The target is a bacterial HAD family phosphatase, possibly a single domain of it: MYKAVLFDFDGIILQSAGTHARIWKEILLNEFDLEIDARDIYLDEGRPTTDIALSIFKKYNLEISHEEAHRIAEKKQAAYFNAKTPDFYPEAPGVVEYLKEKGILTAVVTGTRRANIDRVLTPHIKGLFNDFITAERYTNGKPHPEPFLNGAKHLGVDPQESIVVENAPLGVRAAKAAGAHVIAVCTTLSAEDLHEADEILPDFHALQVRFRELFD

The starting design is a minibinder of 90 residues: SVSEEERQELLRKVEEALASNTGDDEESQRANKYAEKLRRAAEAYDENSSQLRQKLMVALQRFLNNADIDSPEFKELSSEAKRLLRKLRQ

A model of the two together, with the target as the first chain:
Amino acid sequence: MYKAVLFDFDGIILQSAGTHARIWKEILLNEFDLEIDARDIYLDEGRPTTDIALSIFKKYNLEISHEEAHRIAEKKQAAYFNAKTPDFYPEAPGVVEYLKEKGILTAVVTGTRRANIDRVLTPHIKGLFNDFITAERYTNGKPHPEPFLNGAKHLGVDPQESIVVENAPLGVRAAKAAGAHVIAVCTTLSAEDLHEADEILPDFHALQVRFRELFD
Amino acid sequence: SVSEEERQELLRKVEEALASNTGDDEESQRANKYAEKLRRAAEAYDENSSQLRQKLMVALQRFLNNADIDSPEFKELSSEAKRLLRKLRQ
């Protein structure tokens, strides 16, 4: 029986994957005349931001110093913070509220900074979650299991008693490595990309149906 | 770092490579695209800017990865690009 649900933020709660990809593409084009595919960003979603810069350069067979990767990451984070706020997935607040009503503990587990959470969530919606495991609260980010292990620990549950909801391969791997049950949702990537998950659902509506099956 | 003399030599070799490669096929167009990117990075280069040094390194690497055509001018440019990239890695 599951006692907790651990949610990724970007691409699950917030319709932000496109905004992240656009900002990365703009920075890399402007700074380095480097054209990248948005898919490269979607596949790296969940990594700490400096690690995303390192990963992109590696994918393109390019070298970058850690100092430059960090500088680019800071520029990207500032641009994202100042960008137009993405919309929520319309179903997301209601799903979290439903879980709270069923006595299921919830947390956000994300590669993003706490300031980004605070910028977009109203006090009401923020209050629906029991905890937020943001980038400041761990050393080893996705695909390392630490963020999800921290989420389960702070909720007071075993990882095996937790469901993780993810939309990215690195998050699926992190959650599997933590020992959680992984439901992937195809909000940004295809089922083929998410094949390591325990369950793969096409959209948030299917997730709502699945949670009613589990918790009603 | 890359000296001003080395920068000017690189620019000269890029111009020679671009002038020599007038084909309309995809391989010729790709080679010219990356030579043009290399020219822009060399023109902007400033040894006191870590960003502009990184930009030149990116342009050198992308040229070497993508502009392998059988042309004496491009082979000369590739040799120079390899040498400068090794120097910048130090």

The site spans two target loops and their neighbouring helices, where hydrophobic Phe32, Leu34, Phe57 and Leu62 lie among acidic Glu31, Asp33, Glu63 and Glu68. The binder lays helix 3 across this surface, with further contacts from helices 2 and 4. Nothing here is measured: structures and binding outcomes alike are computed predictions. Each round alters the best design so far, the template, and is compared with it.

How would you describe binding with tyrosine in place of the binder's Asn66? It is predicted to be about unchanged. On helix 3, the asparagine has no lasting contact with the target, and the larger ring only grazes target Tyr60, apparently too lightly to matter. The starting design remains the template.

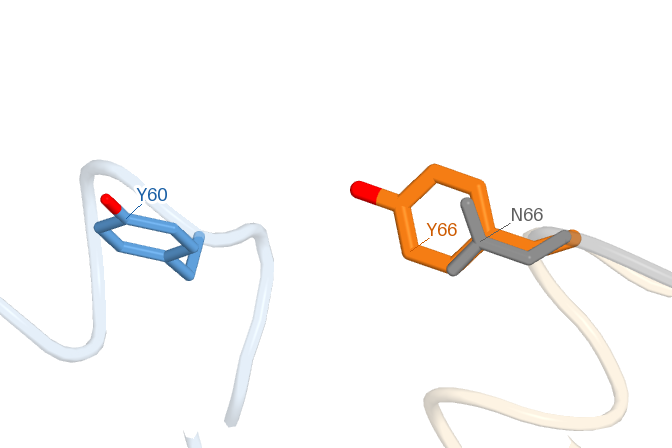
Tyrosine (orange) in place of binder Asn66 (gray), with target Tyr60 in blue. Dashes in these pictures mark polar contacts in a single prediction; the text goes by what most predictions agree on, which may be fewer bonds.

Would glutamine in place of the binder's Arg89 be worth keeping? No, predicted binding declines sharply. From helix 4, the arginine rests against target Glu63 and forms a salt bridge with it. Glutamine still offers a hydrogen bond, but it is shorter and neutral, which suggests that charge and reach matter here. Arg89 stays.

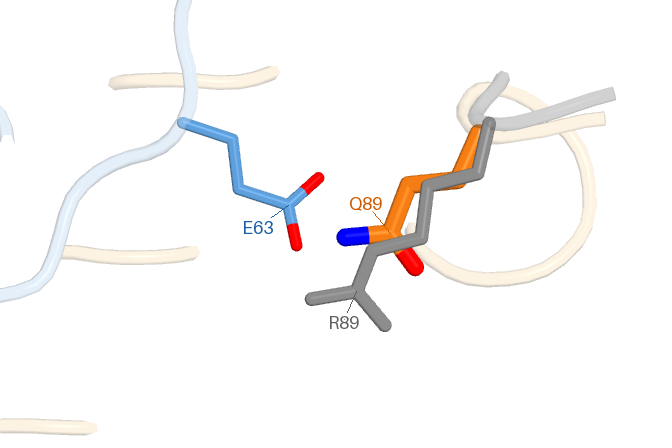
Glutamine in place of binder Arg89, with target Glu63.

Is glutamate in place of the binder's Gln54 a good idea or a bad one? A bad one, as computed affinity drops steeply. This helix 3 glutamine lies against target Phe32, Ile64 and Glu68 and hydrogen-bonds to the backbone of Glu63. Glutamate keeps only the Glu68 contact and bonds to target Ser65 instead. The binder shifts, its Ser50 losing a hydrogen bond to target Glu68 and its Gln51 no longer resting on target Glu31. Repulsion between neighbouring acids is a likely cause, and the change is dropped.

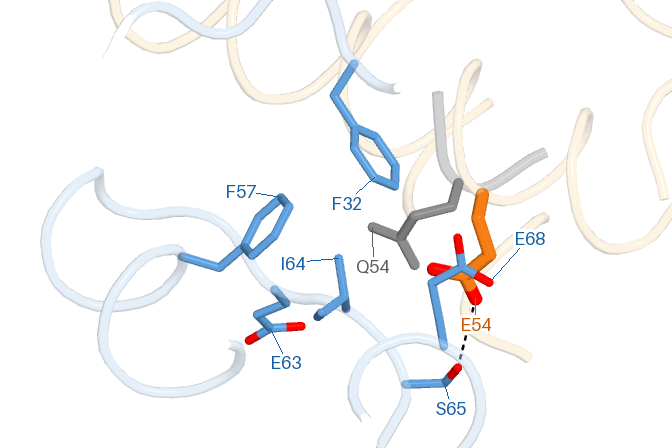
Glutamate in place of binder Gln54, with target Phe32, Glu63, Ile64, Ser65 and Glu68.

What do serine in place of Gln51 and arginine in place of Lys55, both on binder helix 3, do to binding? They are predicted to boost it, and the pair enters the template. Serine gives up the glutamine's hydrogen bonds to target Glu31 and its packing against Glu31 and Arg71, keeping only the bond from its own backbone to target Glu68. Arginine leans on target Phe32, as lysine does. These contacts do not explain the gain, and neither change can be credited alone.

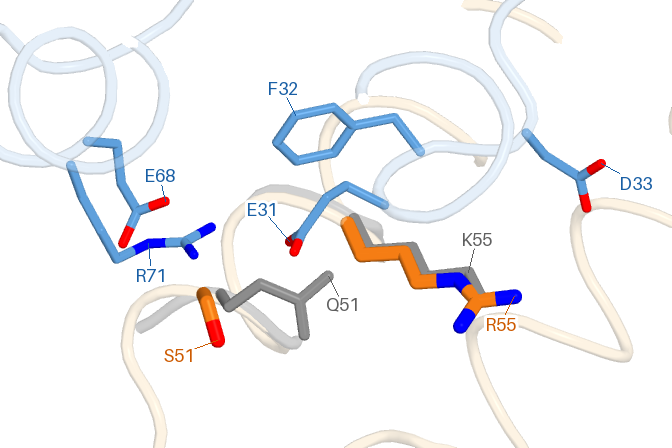
Serine in place of binder Gln51 and arginine in place of Lys55, with target Glu31, Phe32, Asp33, Glu68 and Arg71.

Does the binder hold on more tightly with arginine in place of its Gln61? Seemingly not; its modelled grip is far looser. From helix 3, the glutamine fits against target Leu62 and Glu63 and hydrogen-bonds to the latter's backbone. The arginine variant cannot be placed reliably on the target, so its contacts are unknown. Perhaps a close fit to the loop matters more here than a charge opposite to the glutamate's. Gln61 stays.

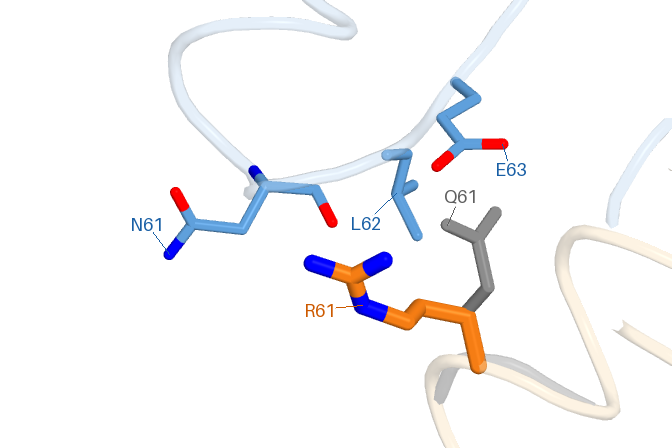
Arginine in place of binder Gln61, overlaid on the template's pose, with target Asn61, Leu62 and Glu63.

What is the outcome of isoleucine in place of the binder's Lys37? Predicted binding improves, and this becomes the template. The helix 2 lysine makes a salt bridge with target Asp33 and a hydrogen bond to its backbone, whereas isoleucine keeps only the packing against that residue.

Elsewhere, binder Arg62 gains hydrogen bonds to the backbone of target Phe32 and Asp33, and binder Gln54 to that of target Ser65. Binder Lys33, Ser50 and Gln54 lose their respective contacts with target Glu35, Glu68 and Phe32. A compact side chain may let the binder settle more favorably against the loops, outweighing the lost salt bridges.

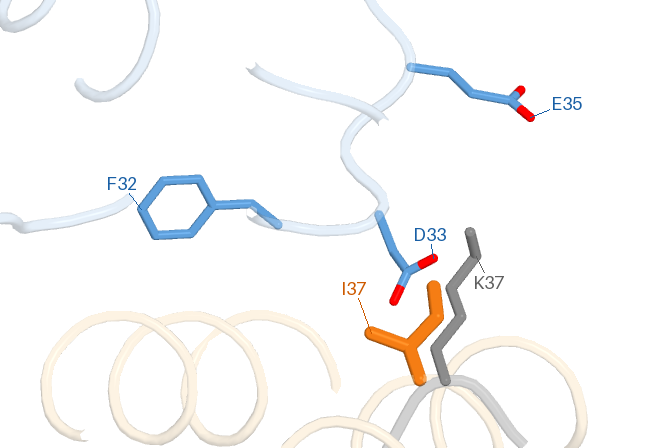
Isoleucine in place of binder Lys37, with target Phe32, Asp33 and Glu35.

If phenylalanine goes in place of the binder's Met57, is it worth keeping? Yes, modelled binding improves, and it joins the template. The methionine, on helix 3, has no consistent partner, while the ring lies against target Glu63. Even a glutamate has a nonpolar stretch of side chain, and covering that may supply the gain.

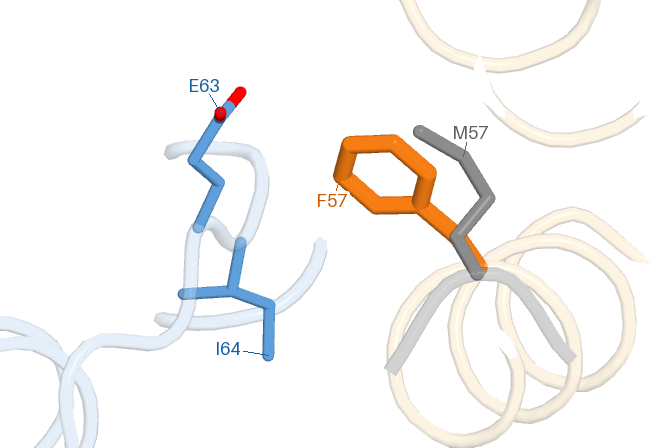
Phenylalanine in place of binder Met57, with target Glu63 and Ile64.

Good idea or bad: lysine in place of both Ile37 and Arg55 of the binder? Bad; expected binding falls a long way. Lys37 recovers its salt bridge with target Asp33. In the current template, however, Arg55 also pairs with Asp33, rests on target Phe32 and bonds to the backbone of target Glu31, while Lys55 merely brushes target Asn30, Glu31 and Phe32. Binder Ser51, Gln54 and Arg62 lose contacts too. Both reversals may contribute, and the template keeps Ile37 and Arg55.

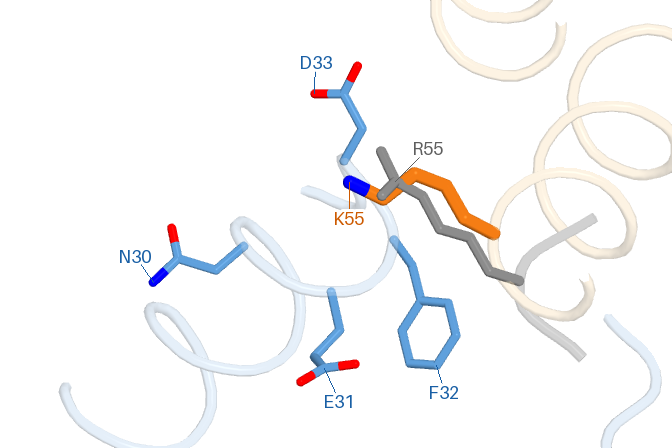
Lysine in place of binder Arg55, with target Asn30, Glu31, Phe32 and Asp33.

How does valine in place of the binder's Ile37 affect binding? It leaves predicted binding much as it is. Both branched side chains sit against target Asp33, so isoleucine's extra carbon seems to add little. The template is unchanged.

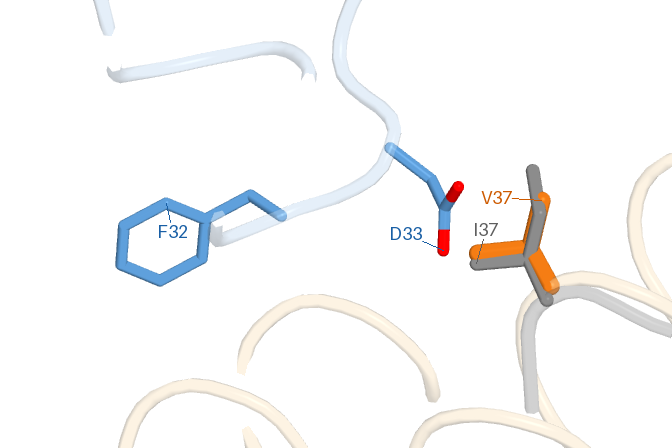
Valine in place of binder Ile37, with target Phe32 and Asp33.

Is the hold tighter with glutamate in place of Ile37 and tyrosine in place of Arg62 on the binder? Apparently not; the computed grip weakens greatly, and no dependable bound arrangement emerges. In the template, Ile37 touches target Asp33, while Arg62 on helix 3 bonds to the backbone of target Phe32 and Asp33 and lies along Leu34 and Leu62. Glutamate could repel the aspartate, and tyrosine probably cannot reproduce those bonds, but the effects cannot be separated. Neither is kept.

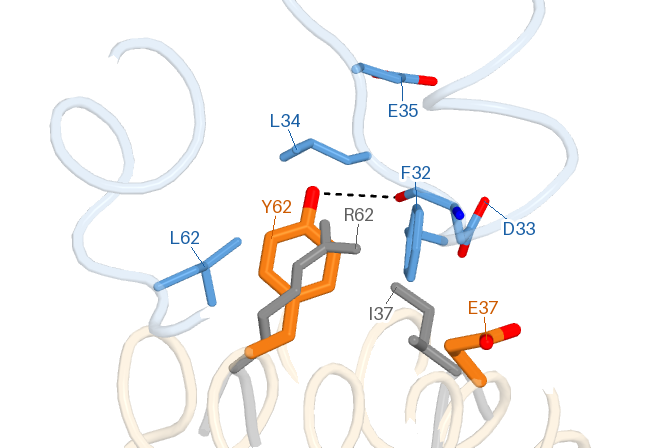
Glutamate in place of binder Ile37 and tyrosine in place of Arg62, with target Phe32, Asp33, Leu34, Glu35 and Leu62.

How would you characterise binding with leucine in place of both Phe57 and Gln61 of the binder? It is severely impaired in the prediction. Both original residues contact target Glu63, and a leucine side chain cannot make Gln61's hydrogen bond to the target backbone. That loss would fit the earlier arginine result, but with two changes and no trustworthy placement of the variant, it remains a guess. The template stands.

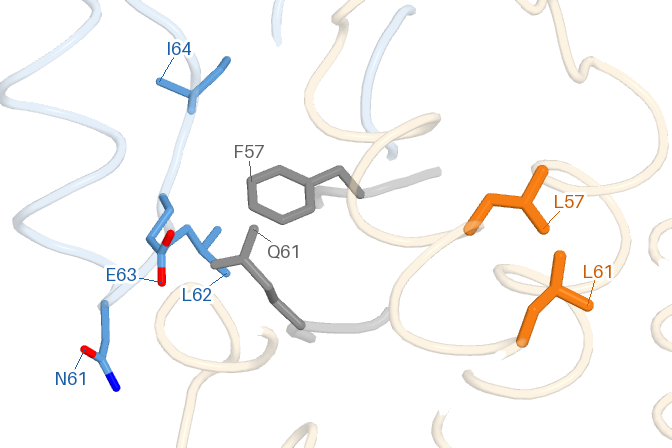
Leucine in place of binder Phe57 and Gln61, overlaid on the template's pose, with target Asn61, Leu62, Glu63 and Ile64.

Would leucine in place of the binder's Gln54 be worth adopting? Not especially; computed binding barely moves, so Gln54 stays. Leucine gives up packing and a hydrogen bond at target Ser65, stays against Glu68 and picks up Phe32. Binder Ser51 and Arg55 lose their respective contacts with target Arg71 and Glu31. New hydrophobic contact may offset these losses, and this tolerance points to charge as glutamate's likely problem at the same position.

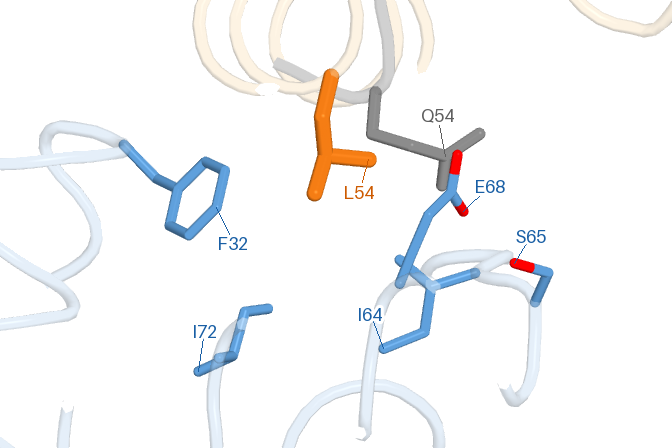
Leucine in place of binder Gln54, with target Phe32, Ile64, Ser65, Glu68 and Ile72.

And valine in place of the binder's Arg89, a good move or a bad one? A bad one; predicted affinity drops, and arginine is retained. The salt bridge with target Glu63 disappears, and the short valine finds no regular partner. As with glutamine, removing the positive charge appears costly.

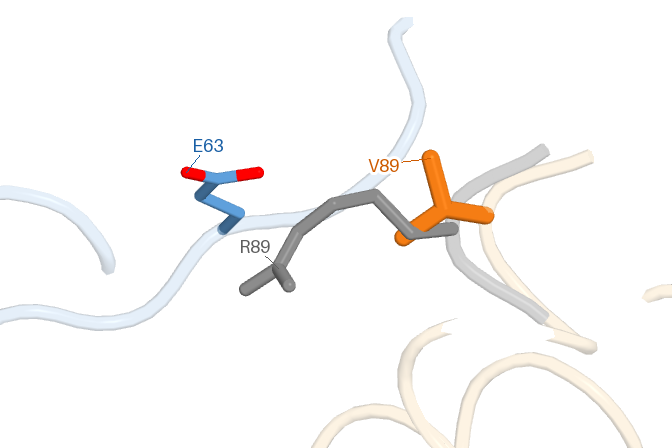
Valine in place of binder Arg89, with target Glu63.

What happens to binding with serine in place of the binder's Arg40 and leucine in place of its Phe57? The pair is expected to erode it badly. Arg40, on helix 2, forms a salt bridge with target Asp33, which serine scarcely reaches. Leucine likewise only skims target Glu63, where the ring makes a real contact. Either loss could be responsible, and both changes are discarded.

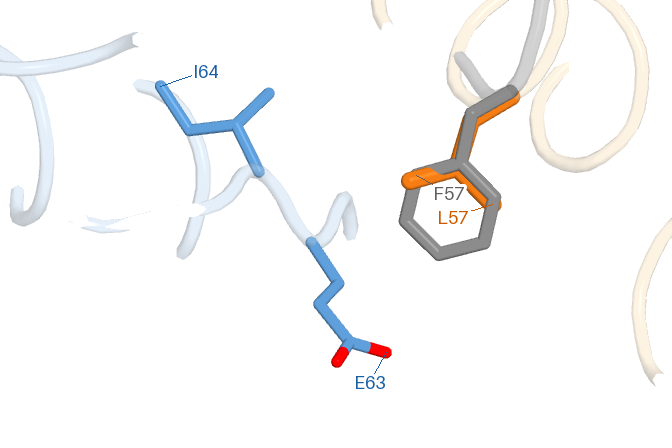
Leucine in place of binder Phe57, with target Glu63 and Ile64.

Does the binder grip more firmly with phenylalanine in place of its Ile37 and proline in place of its Val58? Seemingly not; modelled binding is much weaker, and where the variant sits is uncertain. In the template, Ile37 meets target Asp33, and Val58 nestles against target Phe32 and Phe57. Proline lacks the backbone hydrogen that a helix relies on and may distort helix 3, though a bulky ring at position 37 could also interfere. Neither is carried forward.

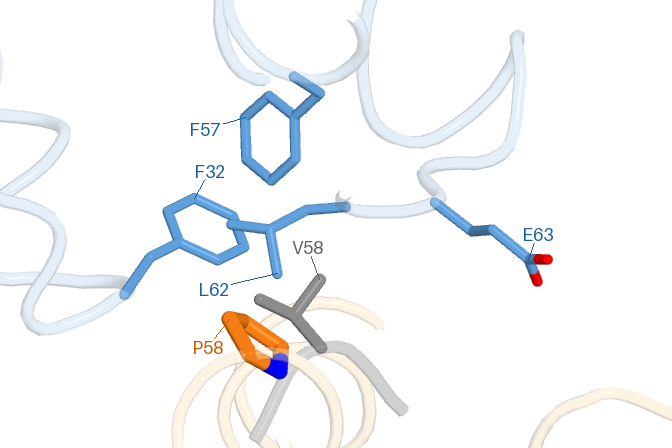
Proline in place of binder Val58, with target Phe32, Phe57, Leu62 and Glu63.

The best design overall carries Ile37, Ser51, Arg55 and Phe57. It is predicted to bind far better than the starting design, through a confidently modelled interface.

Its sequence is: SVSEEERQELLRKVEEALASNTGDDEESQRANKYAEILRRAAEAYDENSSSLRQRLFVALQRFLNNADIDSPEFKELSSEAKRLLRKLRQ

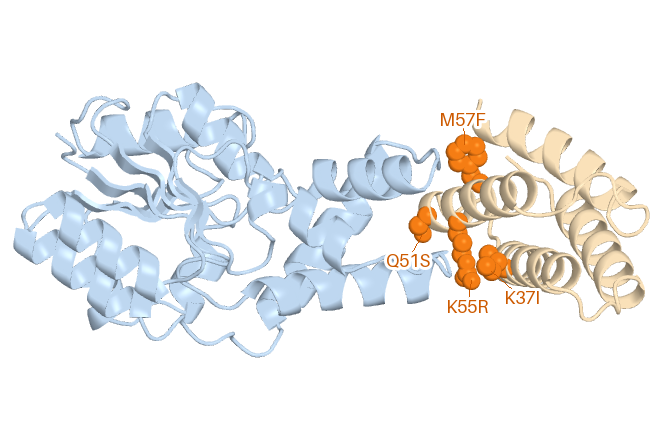
The whole final complex, with the target pale blue, the binder pale orange and side chains that differ from the start as orange spheres.

So what does this target want from a binder? The predictions favor an unbroken helix 3, with a small hydrophobic residue, Val58, against the target's aromatic patch and a ring at binder position 57 against target Glu63. They favor side chains that hydrogen-bond to the target's backbone, notably Gln61, Arg62 and Arg55, and long positive ones facing its acids: Arg89 at target Glu63, and Arg40 and Arg55 at target Asp33. Support for binder positions 40, 51, 55, 58 and 62 comes only from paired changes, so it is less certain.

Not every nearby acid calls for a positive partner, since binder position 37 does better with a compact, branched hydrophobic residue, while position 54 accepts glutamine or leucine. The predictions argue against neutralising Arg89, replacing Gln61 or putting an acid at position 54 and, more tentatively, against an acid at position 37 or proline within helix 3.